Mutational analysis of an antibody Fv against an actinomycete quinol monooxygenase

The target was a quinol monooxygenase from Actinomycetes: MATIVSATWIAIEGHEGTVAESLQSLVEATHAEPGNLVYEVYVDDAEPRVFRIFEKYVDDDAFQAHIDSPHFSEYGTLGAIPHLEGRERRTFRAL

The starting Fv, numbered sequentially along each chain, was: VH: QVQLVQSGAEVKKPGSSVKVSCKASGYTFSDYLMHWVRQAPGQGLEWIGYINLGRKETEYNQNFKDKATITADESTNTAYMELSSLRSEDTAFYFCARQNDVTDYWGQGTTVTVSS VL: DIQLTQSPSSLSASVGDRVTMSCKSSQSLNILGIPPNNLAWYQQKPGKAPKLLIYWTSSLASGVPSRFSGSGSGTDFTLTISSLQPEDIATYYCHQDAFPYTFGGGTKLEIK

All structures and outcomes were computed rather than measured, and real binding may differ.

The first variant was heavy p.Arg55Tyr + light p.Leu32Arg. Heavy Arg55 hydrogen-bonded to the backbone of target Glu74 and lay against Leu78, while light Leu32 touched target Glu47, Arg49 and Val50. The variant ranked about level with the start, which remained the reference. The tyrosine preserved the old contacts and added target Gly79; the new arginine kept target Glu47 and bonded to the Ala46 backbone. Gains and losses may have cancelled.

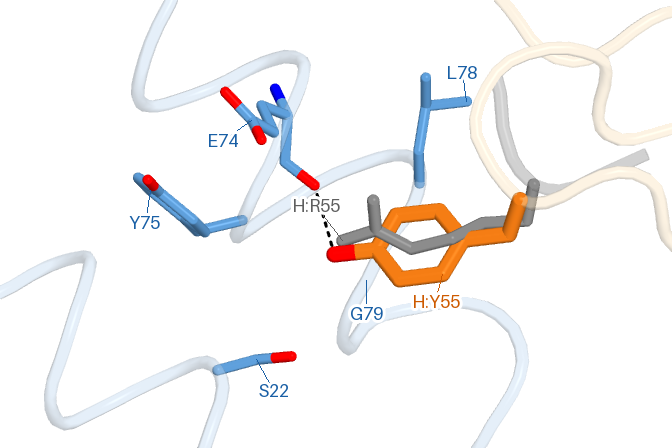
Heavy p.Arg55Tyr near target Glu74, Leu78 and Gly79, with the old side chain gray, the new orange and target residues blue. The close-ups each come from a single predicted structure, whose polar contacts are dashed; the text follows the consensus of the predictions, so the two can differ.

In heavy p.Asp31Thr + p.Asn52Leu, the original aspartate bonded through its backbone to target Ser73, and the asparagine to the backbone of target Leu78. This variant ranked far lower and could not be placed reliably on the target. Leucine cannot form a side-chain hydrogen bond, a plausible cause, although neither mutation was tested alone.

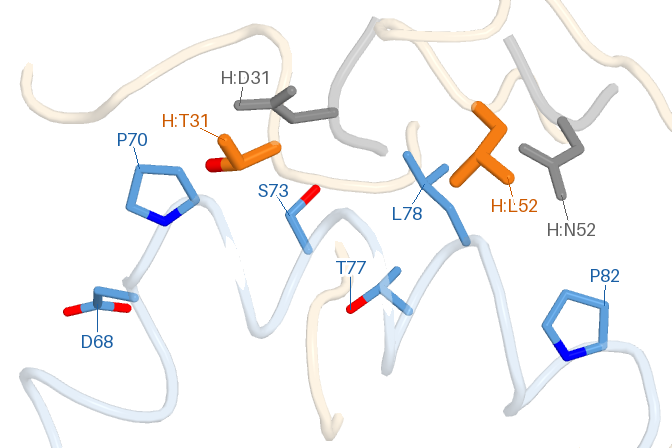
Heavy p.Asp31Thr + p.Asn52Leu with target Ser73, Thr77 and Leu78.

Light p.Pro36Val + p.Phe99Tyr altered residues resting on target Gly86 and Ile12, respectively. The pair was superior by the score and became the reference. Both contacts persisted, light Val36 also reached target Arg87, and light Asn38 gained a backbone-to-backbone bond with that arginine. Removing proline may have let the loop fit the target strand better, but the tyrosine could also have contributed.

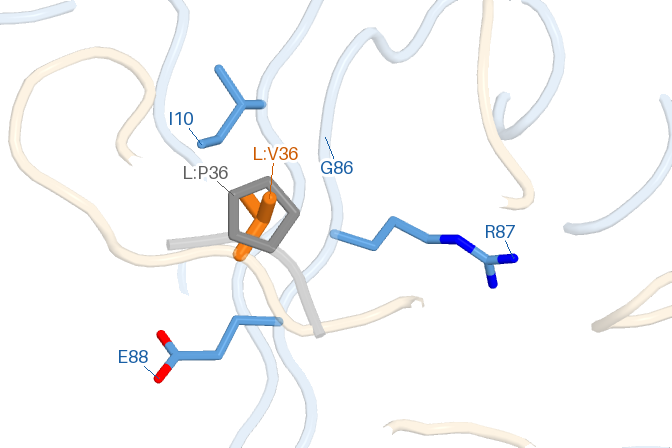
Light p.Pro36Val beside target Gly86 and Arg87.

Light p.Ile31Gln replaced an isoleucine lying against target Ile10 and Glu85. It ranked higher and was carried forward. Light Gln31 gave up target Ile10 but bonded through its backbone to Glu85, whose own backbone gained a bond from light Gln96. Losing a branched, hydrophobic side chain beside this glutamate probably helped the loop settle.

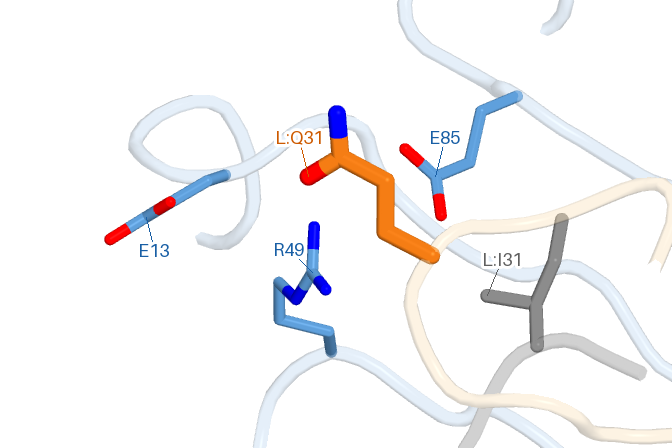
Light p.Ile31Gln near target Glu13, Arg49 and Glu85, with the old binder laid onto the new pose.

Next came heavy p.Leu33Arg + light p.Pro35Ala. The leucine sat against target Leu78 and Pro82, whereas the proline only grazed target Glu88. The variant was greatly inferior by the score, and no dependable complex emerged. A charge forced onto a hydrophobic patch was the likelier cause, though altered light-chain loop geometry could not be excluded.

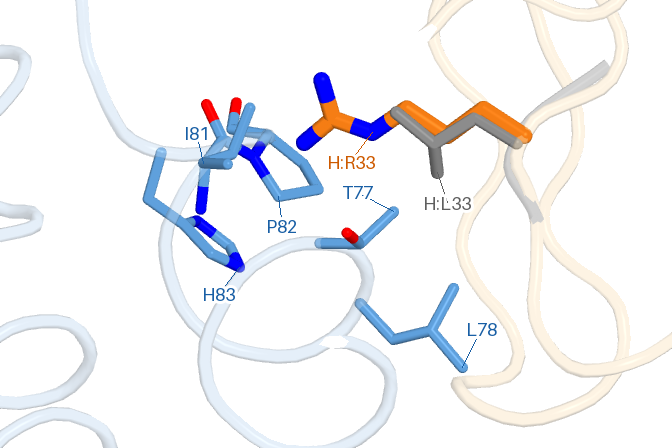
Heavy p.Leu33Arg, laid onto the earlier pose, near target Leu78 and Pro82.

Heavy p.Asp101Val + light p.Asn37Glu changed two polar residues. The aspartate formed salt bridges with target Arg87 and Arg89 and touched Ile67 and Phe72; the asparagine bonded to the backbones of both arginines and lay against target Glu88. The variant fell far below the reference. Valine lost the salt bridges and the Ile67 contact, neighbouring heavy Asn100 lost hydrogen bonds, and light Glu37 put a negative charge beside target Glu88. Lost attraction and new repulsion probably both mattered.

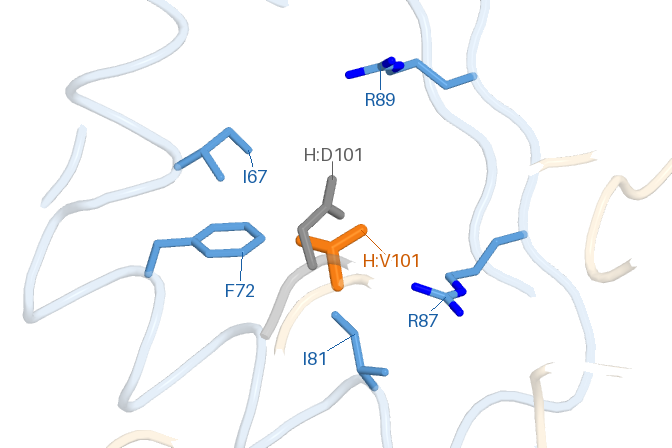
Heavy p.Asp101Val among target Ile67, Phe72, Arg87 and Arg89.

Heavy p.Asp101Tyr + light p.Asp97Asn replaced the same salt-bridging aspartate and another in marginal contact with target Arg87. It ranked far lower, with no trustworthy arrangement of the complex. Removing two negative charges near the target arginines, while adding a bulky ring, presumably suited this basic patch poorly.

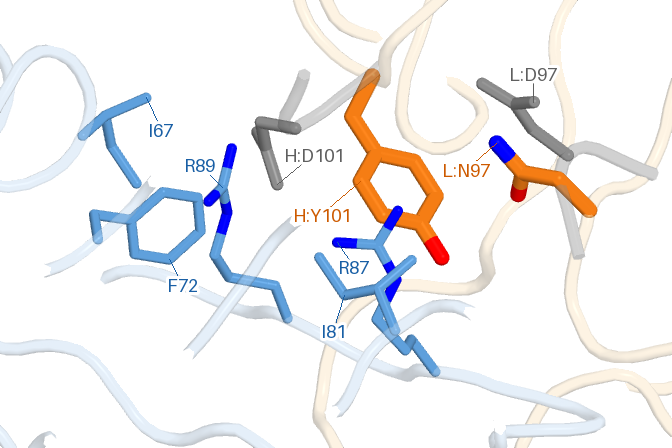
Heavy p.Asp101Tyr + light p.Asp97Asn, laid onto the earlier pose, near target Phe72, Arg87 and Arg89.

In light p.Val36Glu + p.Asn37Asp, the valine had touched target Gly86 and Arg87, and the asparagine the target strand from Arg87 to Arg89. By the score, the result was far inferior. Light Glu36 kept only target Gly86, and light Asp37 lost the bond to the target Arg89 backbone while sitting close to Glu88. Repulsion from that glutamate was a likely contributor.

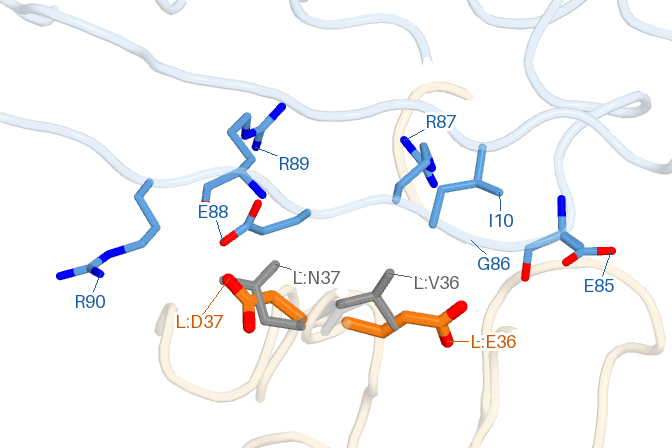
Light p.Val36Glu + p.Asn37Asp along target Gly86, Arg87, Glu88 and Arg89.

Heavy p.Ser30Asn + light p.Tyr101Val concerned a serine that brushed target Leu78 and a tyrosine that brushed target Ile81 and Pro82. The variant ranked lower. The asparagine stayed peripheral, the valine made no consistent contact, and nearby interactions shifted, with heavy Asp101 leaving target Ile67. The tyrosine may have supported the surrounding loops, but the direct contacts explained little.

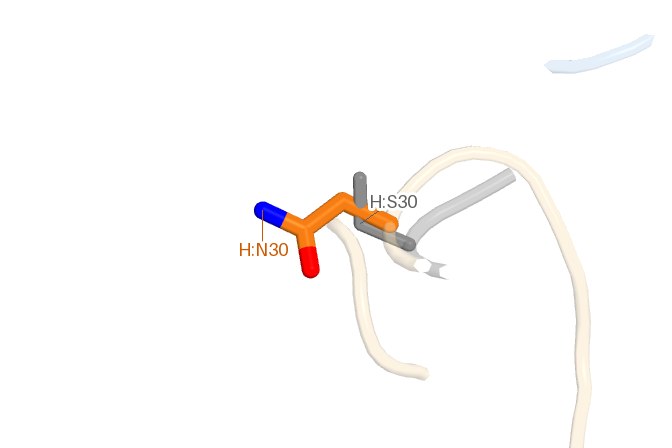
Heavy p.Ser30Asn, with no target residue close enough to be drawn.

Light p.Asn37Asp + p.Tyr99Phe changed the asparagine beside target Glu88 and the tyrosine on target Ile12. It ranked far below the reference. Light Asp37 again faced a like charge, light Phe99 only skimmed target Ile12 and Leu84, and light Asn38 lost its backbone pairing with target Arg87. Every variant with an acid at light position 37 had fared badly, which suggested repulsion, although each carried a second mutation.

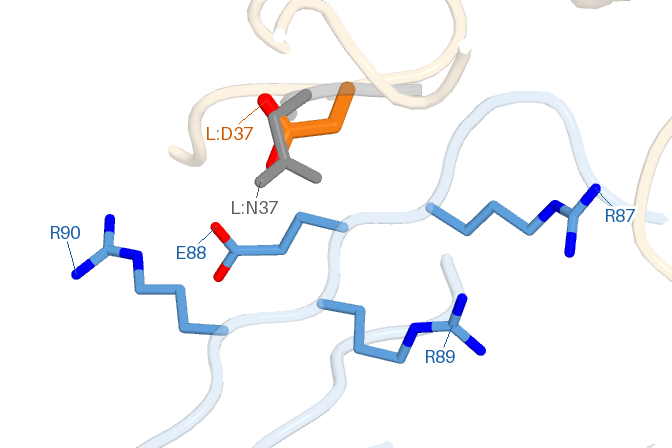
Light p.Asn37Asp beside target Arg87, Glu88 and Arg89.

Heavy p.Tyr32Arg + p.Gly54Lys replaced two residues that scarcely reached target Leu78. This variant ranked higher and became the reference. Heavy Lys54 now rested on that leucine, while heavy Arg32 made only slight contact with it and target Ser73. The hydrocarbon portion of lysine may have supplied packing that glycine could not, though its share of the gain was not isolated.

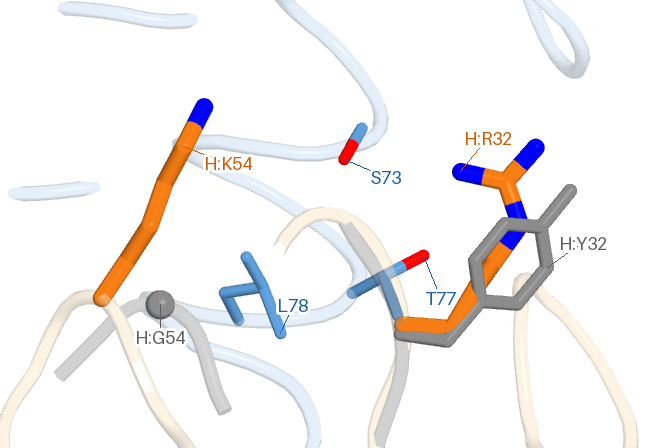
Heavy p.Tyr32Arg + p.Gly54Lys near target Ser73, Thr77 and Leu78.

In light p.Asn30His + p.Asn38Gln, the first asparagine had touched target Ile10 and Glu85, and the second had paired with the backbone of target Arg87. The variant was inferior by the score. Glutamine preserved its predecessor's contacts, but histidine made no lasting ones, and light Gln31, Ala98 and Tyr99 lost interactions with target Glu85 or Leu84. This pointed tentatively to disruption around light position 30.

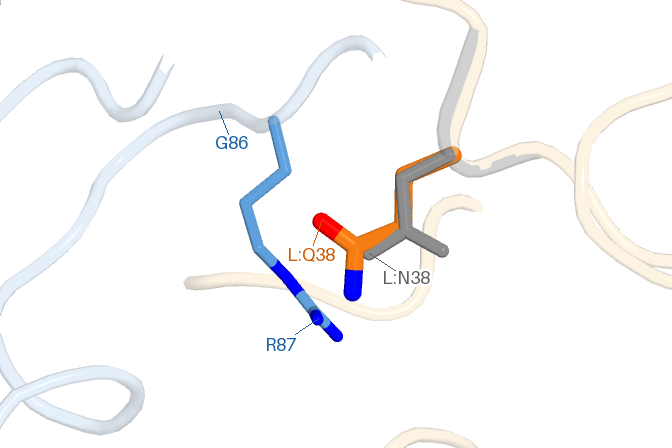
Light p.Asn38Gln beside target Gly86 and Arg87.

Heavy p.Tyr50Phe + light p.Gln31Gly altered a tyrosine on target Pro82 and the glutamine engaging target Glu85. The ranking was essentially unchanged, and the reference was retained. Phenylalanine still met the proline, and glycine kept the backbone hydrogen bond. The earlier gain at light position 31 therefore seemed to owe little to the glutamine side chain itself.

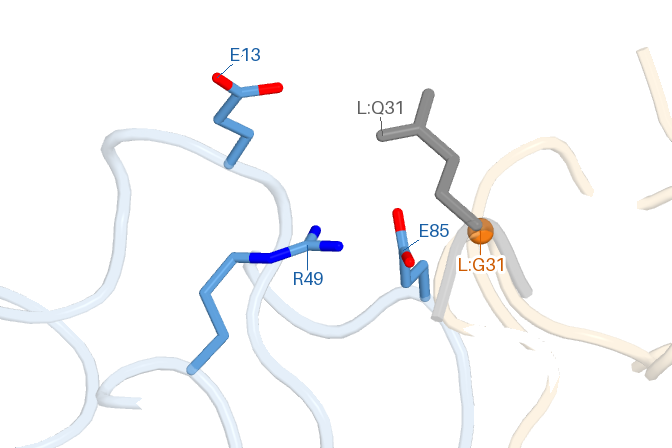
Light p.Gln31Gly near target Glu13, Arg49 and Glu85.

Heavy p.Tyr50Phe alone removed the hydroxyl from the ring against target Pro82. It was comparable by the score and was not adopted. The contact survived, suggesting that the ring was sufficient.

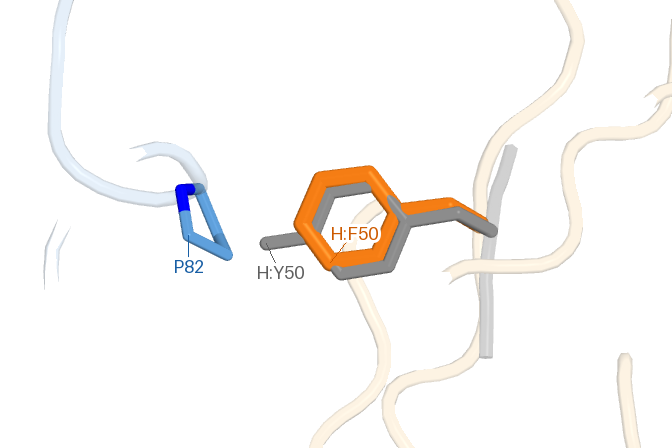
Heavy p.Tyr50Phe against target Pro82.

Heavy p.Asp31Ser + light p.Leu32Val changed the aspartate whose backbone bonded to target Ser73 and the leucine now touching target Ile10, Glu47 and Arg49. The variant ranked alongside the reference, which stood. All these contacts remained, probably because serine offered the same backbone and valine similar packing.

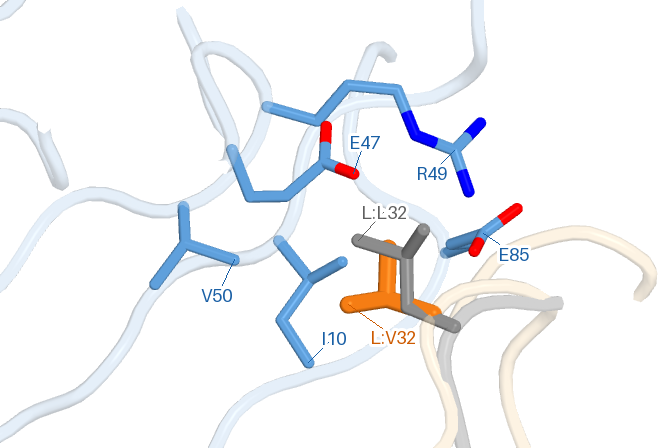
Light p.Leu32Val among target Ile10, Glu47 and Arg49.

The best design overall carried heavy p.Tyr32Arg + p.Gly54Lys and light p.Ile31Gln + p.Pro36Val + p.Phe99Tyr. It ranked far higher than the start and had a confidently predicted interface. Its sequence was: VH: QVQLVQSGAEVKKPGSSVKVSCKASGYTFSDRLMHWVRQAPGQGLEWIGYINLKRKETEYNQNFKDKATITADESTNTAYMELSSLRSEDTAFYFCARQNDVTDYWGQGTTVTVSS VL: DIQLTQSPSSLSASVGDRVTMSCKSSQSLNQLGIPVNNLAWYQQKPGKAPKLLIYWTSSLASGVPSRFSGSGSGTDFTLTISSLQPEDIATYYCHQDAYPYTFGGGTKLEIK

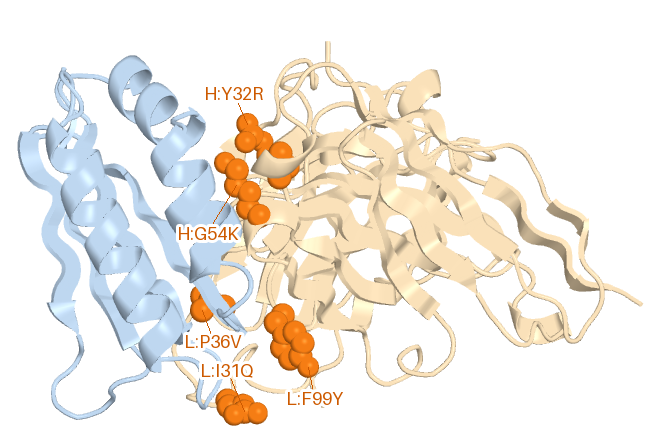
The final complex, with the target pale blue, the binder pale orange and side chains differing from the start as orange spheres.

Taken together, the predictions favored a binder that matched the charges and backbone of the target strand from Glu85 to Arg89. This meant aspartate at heavy position 101 facing target Arg87 and Arg89, neutral asparagine at light 37 beside target Glu88, and backbone hydrogen bonds from light 31, 37 and 38. Light Val36 and Tyr99 were favored as a pair, light Asn30 appeared worth keeping, and light Trp56 covered the strand but was never varied. Around target Leu78 and Pro82, the preferred heavy chain offered hydrophobic Leu33, hydrogen-bonding Asn52, an aromatic ring at position 50, and Lys54 together with Arg32.

Light position 31 accepted glutamine or glycine, and light 32 and heavy 55 also tolerated change. The mutations to avoid, all inferred from paired changes, were an acid at light 37, loss of the acid at heavy 101, arginine at heavy 33 and a nonpolar replacement for heavy Asn52.